The target, a bacterial methylated-DNA--protein-cysteine methyltransferase: MEKTCWAKYDSPIGLVLVASDDGGIKAVGLAEREKDFISRLSSPVERPSEFCALFRSFDEYFRGKPVEFKVSLSLKGSEFDLAVWRALQKIKWGSVKSYGEIAGSIGKPGAARAVGGACGRNPVPLIIPCHRVLASGGRPGGFSCGIEIKKKLLEIEGIGYRL

The starting design, a 75-residue minibinder: MSRKLSKSSIIIRLKAAINFFEHLNDTNEEFMINLKYELGGAEEFFEKLKEIFKELSKKGIIKRGKEFLKELKAQ

In silico complex, binder last:
């Protein structure tokens, strides 16, 4: 049975929940109830010490500083989802892409709606920056963790968006 | 690692795809492209839907898709 370490981090946008296994970070919960997050983990063990370096990076990020989260990821998804998530990782702090631009970058022009679906399935929001993908006209679009959380992340990074 | 889609995941994704198609100016081709990737991991199911939607207008696809969603939920 695979052991999963997890911890919680108090942030200006609310509770941030993280989990890892032997392959790396496998889940991040934003605006998620602790019990719901834990319920989807295999053999969960609360172990904040596993996340000290990540939490120091969160400290810097939430102070508004550019941060690149240098962590290993343990991701599961379709070939398409994985391709989308890899493309999201390339969006730098303070920058944005459209859903169509992501679709084009992975060789699937015309798949912007499916890219939106893959963004919503992102298992590690914040670390994989799905909040940096905007709809046409610069509107925030959707976000798996709620539109208000997306807006707060964009504002932390100094990214303008249309209401 | 890859994953296979559950019935409930297929229903949610198909419902979303049809709702977006109904309210946006996507072409039938764009709809089918997006549907294919939304149903990644359910390739045989997608091939069945492709046949169901074959030669239908946008309105036909929406109507038939909503009917098919009801059939899936009834199982």
């Amino acid at each position: 049975m695979e052991k999963t370490c997890w911890a919680k981090y108090d942030s200006p946008i609310g509770l941030v929940l993280v989990a890892s296994d032997d392959g790396g970070i496998k889940a991040v919960g934003l605006a998620e109830r602790e019990k719901d997050f834990i319920s989807r983990l295999s053999s969960p063990v609360e172990r904040p010490s596993e996340f000290c370096a990540l939490f120091r990076s969160f400290d810097e990020y939430f102070r508004g500083k550019p941060v690149e989260f240098k962590v290993s990821l343990s991701l599961k998804g379709s070939e398409f989802d994985l391709a989308v998530w890899r493309a999201l990782q390339k969006i730098k702090w303070g920058s944005v892409k459209s859903y169509g631009e992501i679709a084009g970058s992975i060789g699937k022009p015309g798949a912007a709606r499916a890219v939106g679906g893959a963004c919503g399935r992102n298992p590690v929001p914040l670390i994989i920056p799905c909040h940096r993908v905007l709809a046409s006209g610069g509107r925030p679009g959707g976000f798996s963790c709620g539109i208000e959380i997306k807006k707060k992340l964009l504002e932390i990074e100094g990214i303008g968006y249309r209401l | 690692m890859s994953r296979k889609l559950s019935k409930s995941s297929i229903i949610i994704r198909l419902k979303a795809a049809i709702n977006f198609f109904e309210h946006l100016n996507d072409t039938n081709e764009e709809f089918m492209i997006n549907l294919k990737y939304e149903l990644g991991g359910a390739e045989e199911f997608f091939e069945k839907l492709k046949e169901i939607f074959k030669e239908l207008s946008k309105k036909g696809i929406i109507k038939r898709g909503k009917e098919f969603l009801k059939e899936l939920k009834a199982q």

The site spanned two stretches of target loop and helix, one around E79 and F80, the other running from K108 past R113 to R121. The binder faced it with N34, Y37 and E38 on its second helix, R13 on its first, and several loop residues. All structures and binding outcomes here were inferred by computation, not observed in experiments. Each candidate was made from and compared with the best design so far, called the reference.

## Candidate 1: R13E

R13E reversed the charge of a first-helix arginine that lay against the target's R121, which is also positive. The candidate ranked far worse than the starting design and could not be placed reliably on the target. An acid beside R121 looks attractive on paper, so that contact does not explain the loss.

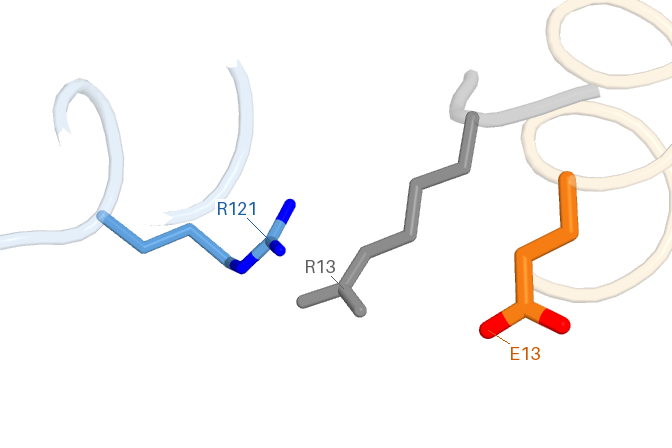
R13E overlaid on the reference pose near target R121, with the old side chain gray, the new one orange and target residues blue. The close-ups each come from a single predicted structure, whose polar contacts are dashed; only those that persist from model to model count as bonds in the text.

## Candidate 2: G40E

G40E added an acidic side chain at a binder loop position that had only brushed the target's S78. This was a better predicted binder and became the reference. E40 rested against target F80 and hydrogen-bonded to its backbone, while binder D26 settled against target R113. A carboxylate can accept a hydrogen bond from an exposed backbone NH, which probably provided an anchor that glycine could not.

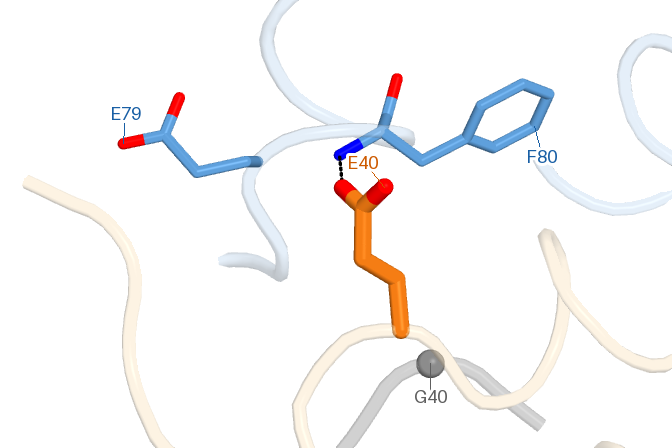
G40E beside target E79 and F80.

## Candidate 3: Y37R

On the second helix, Y37R replaced a tyrosine nestled against the target's F80, K108 and A111. It underperformed badly in silico. No dependable binding arrangement emerged, perhaps because arginine gave up the ring's packing and brought a positive charge toward K108.

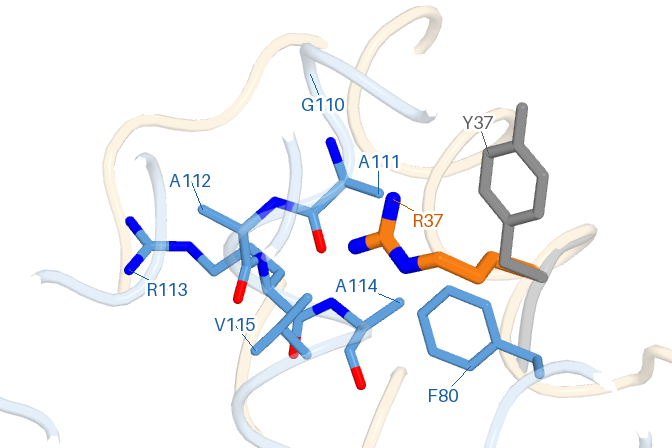
Y37R overlaid on the reference pose, with target F80 and G110 through V115.

## Candidate 4: N34I

Binder N34 fitted against target A111, R113 and A114 and hydrogen-bonded to the backbone of G110, R113 and A114. N34I exchanged it for a branched hydrocarbon. The result was a much poorer predicted binder whose placement was uncertain. Isoleucine's side chain cannot form hydrogen bonds, so it probably left those backbone groups without a partner.

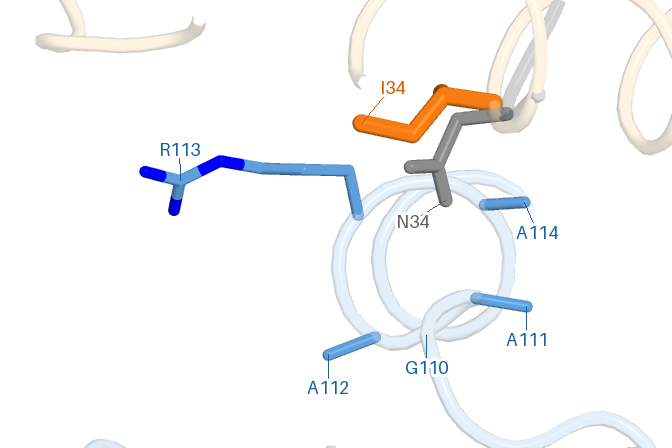
N34I overlaid on the reference pose, with target G110 through A114.

## Candidate 5: N34D

N34D kept the shape of that backbone-binding asparagine while turning its amide into an acid. The candidate ranked far worse, with no trustworthy model of the complex. Asparagine both donates and accepts hydrogen bonds, whereas a charged aspartate side chain only accepts them, suggesting that the target backbone needs a donor here.

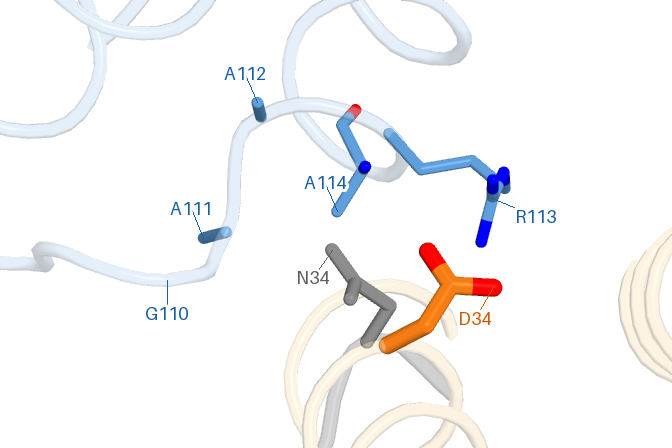
N34D beside target G110 through A114.

## Candidate 6: E38Q

E38Q removed the charge from a second-helix glutamate that touched target A114 and formed a salt bridge with R121. In silico, it underperformed the reference by a wide margin, and its position on the target was unresolved. Glutamine is nearly the same size as glutamate, making the lost charge the likely cause.

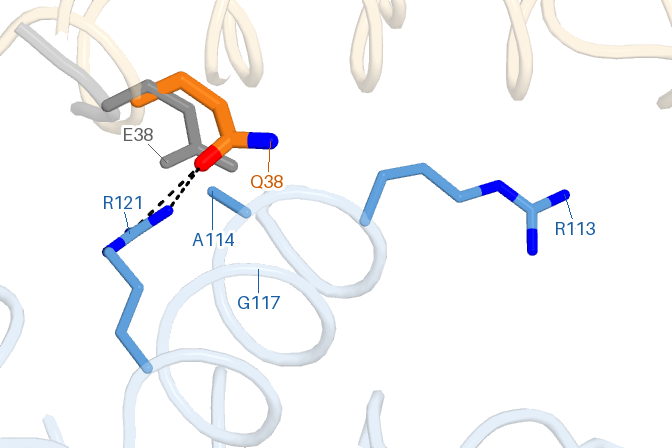
E38Q with target R113, A114, G117 and R121.

## Candidate 7: Y37E

Y37E put an acid in place of the ring that met target F80, K108 and A111. This made a far poorer predicted binder, without a convincing bound arrangement. Any attraction to K108 apparently could not replace a broad aromatic surface against F80 and A111.

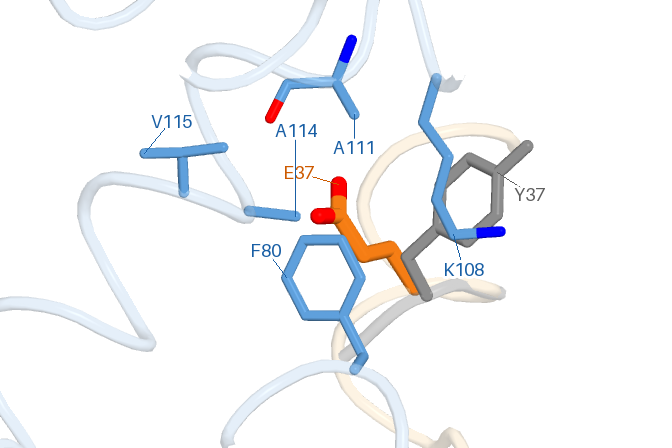
Y37E overlaid on the reference pose, with target F80, K108, A111, A114 and V115.

## Candidate 8: Y37M

Y37M offered the same target patch, F80, K108 and A111, a flexible nonpolar side chain. It ranked far worse and could not be positioned with confidence. With positive, negative and nonpolar replacements all falling short, the preference seemed to be for something particular to tyrosine, plausibly its flat, rigid ring.

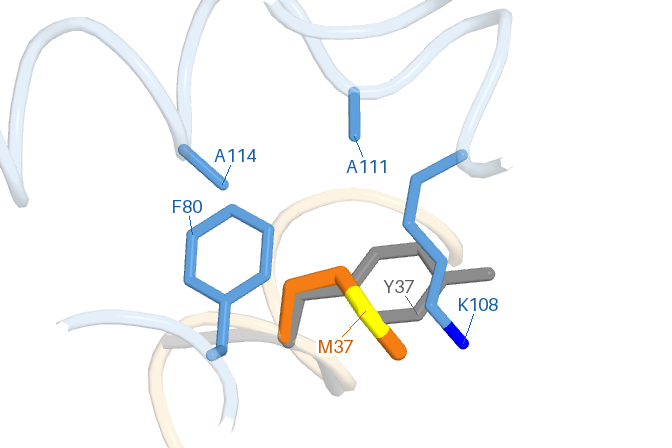
Y37M with target F80, K108, A111 and A114.

## Candidate 9: S2R and L24E

Two binder loop changes came together: S2R, where serine grazed target E79, and L24E, where leucine leaned on target R113. The pair outperformed the reference in silico and was carried forward alongside G40E.

R2 made no lasting target contact. E24 kept the packing against R113 and added a salt bridge, while binder D26 lost its packing there. The new charge pair is a plausible source of the gain, but neither change was tested alone.

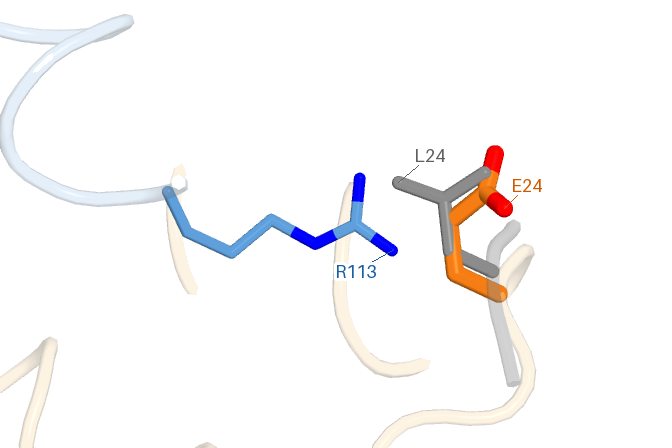
L24E beside target R113.

## Candidate 10: E38R and E40D

E38R reversed the charge that paired with target R121, next to A114. E40D shortened the glutamate that touched target F80 and bonded to its backbone, close to the acidic E79. Together they ranked far worse, leaving no reliable binding geometry. Repulsion from R121 would fit the E38Q result, and aspartate may have lacked the reach for F80, but the two effects could not be separated.

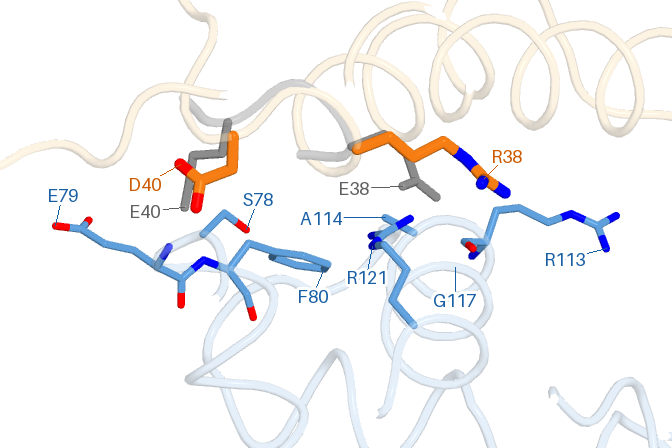
E38R and E40D overlaid on the reference pose, with target residues including E79, F80, A114 and R121.

## Candidate 11: R13Y

R13Y replaced the arginine beside target R121, which in this reference also formed a salt bridge with target D81. The candidate was a much poorer predicted binder, with no well-defined placement. Both tyrosine and the earlier glutamate would forfeit attraction to D81. That could explain both losses, although the bridge did not appear in every reference.

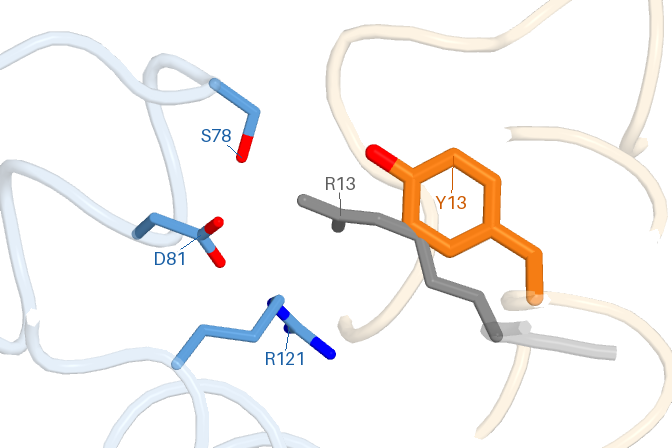
R13Y overlaid on the reference pose, with target S78, D81 and R121.

## Candidate 12: N34W

N34W introduced a large aromatic side chain where asparagine bonded to the backbone of target G110, R113 and A114. It underperformed heavily in silico, and the modelled complex was unreliable. Tryptophan was probably too bulky and, like isoleucine and aspartate, unable to reproduce the amide's hydrogen bonding pattern.

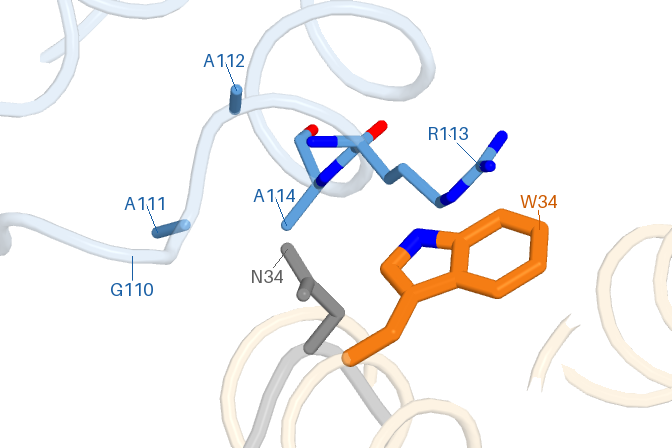
N34W beside target G110 through A114.

## Candidate 13: R3Y

Near the binder's N-terminus, R3Y replaced a loop arginine that only skimmed target G77. This candidate ranked better and became the reference. Y3 lay against both G77 and S78. Such small residues leave the target's backbone accessible, and a flat ring may settle there more readily than a flexible arginine.

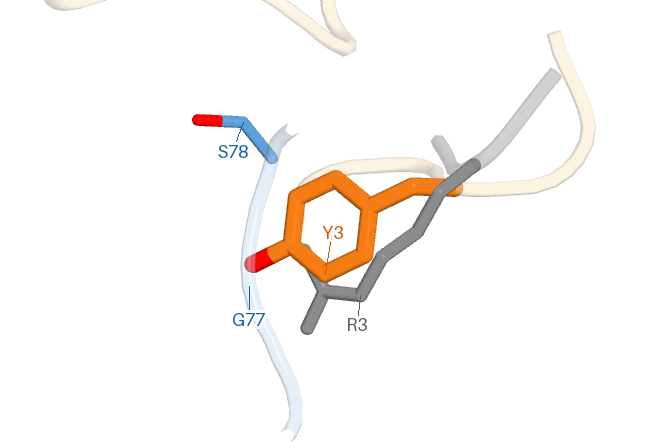
R3Y beside target G77 and S78.

## Candidate 14: A17L

A17L enlarged a first-helix alanine that had no persistent contact with the target. It gave a better predicted binder, and the change was kept.

L17 itself made only glancing contact with target R113. Elsewhere, binder I33 came to rest on target A111, binder E38 sat near the like-charged target D81, and binder E24 lost its salt bridge to R113. Leucine may have adjusted how the helices sat, but these mixed shifts offer no clear explanation.

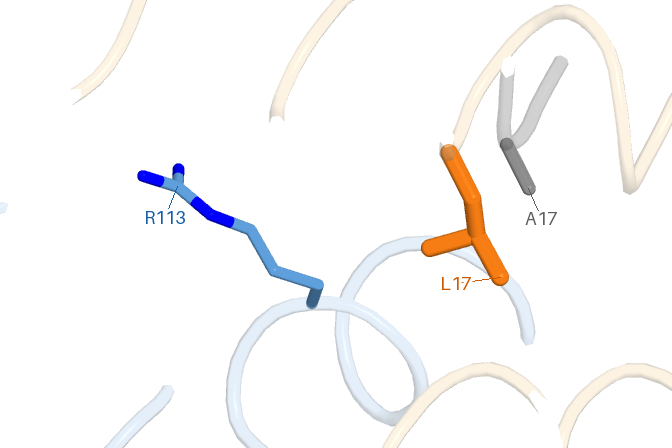
A17L near target R113.

## Candidate 15: L14F and E38Q

L14F changed a first-helix leucine with no regular target contact, while E38Q neutralized the glutamate that touched target A114 and paired with R121. The combination ranked worse. F14 found no stable contact either, and Q38 merely brushed target R113, A114, G117 and R121. Losing the salt bridge probably hurt again. The drop was smaller than for E38Q alone, but the reference had also changed, so L14F cannot be credited with softening it.

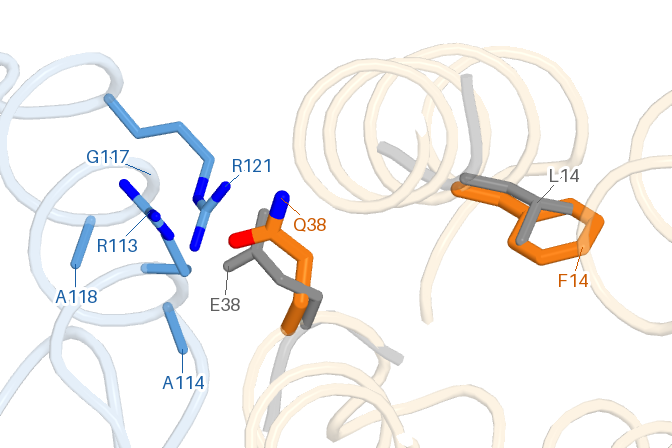
L14F and E38Q with target R113, A114, G117, A118 and R121.

## Candidate 16: Y3F

Y3F removed the hydroxyl from the binder ring lying against target G77 and S78. The candidate ranked about the same, and the reference kept its tyrosine. F3 made the same contacts, suggesting that the ring mattered more than the hydroxyl.

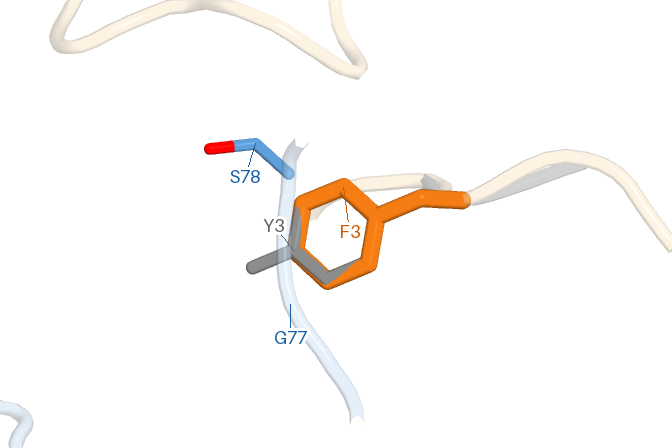
Y3F beside target G77 and S78.

## What this target wants

The best design was candidate 14, which carried S2R, R3Y, A17L, L24E and G40E. It ranked far better than the start, and its interface was predicted with confidence.

Its sequence: MRYKLSKSSIIIRLKALINFFEHENDTNEEFMINLKYELEGAEEFFEKLKEIFKELSKKGIIKRGKEFLKELKAQ

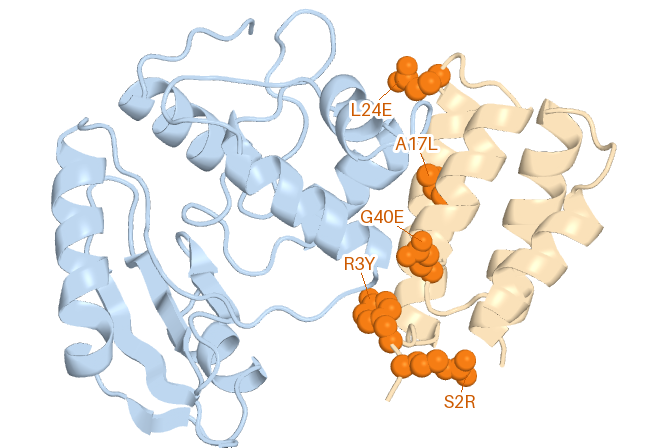
The whole final complex, with the target pale blue, the binder pale orange and side chains that differ from the start as orange spheres.

The predictions favored a second binder helix presenting three distinct chemistries: a small amide at N34 for the backbone of target G110, R113 and A114, a tyrosine ring at Y37 for target F80, K108 and A111, and a negative charge at E38 for target R121. On the first helix they favored keeping R13, despite its positive neighbor on the target.

Around that core, they favored glutamate at binder position 40, which in the final model bonded to the backbone of target E79 and F80, along with tyrosine or phenylalanine at position 3 and leucine over alanine at 17. Binder F20, E24 and D26 surrounded target R113, though their separate contributions were not tested.

The changes to avoid, by these predictions, were replacing the amide at 34 with an acid or a hydrophobic group, trading the ring at 37 for a flexible chain, and removing or reversing the charge at 13 or 38.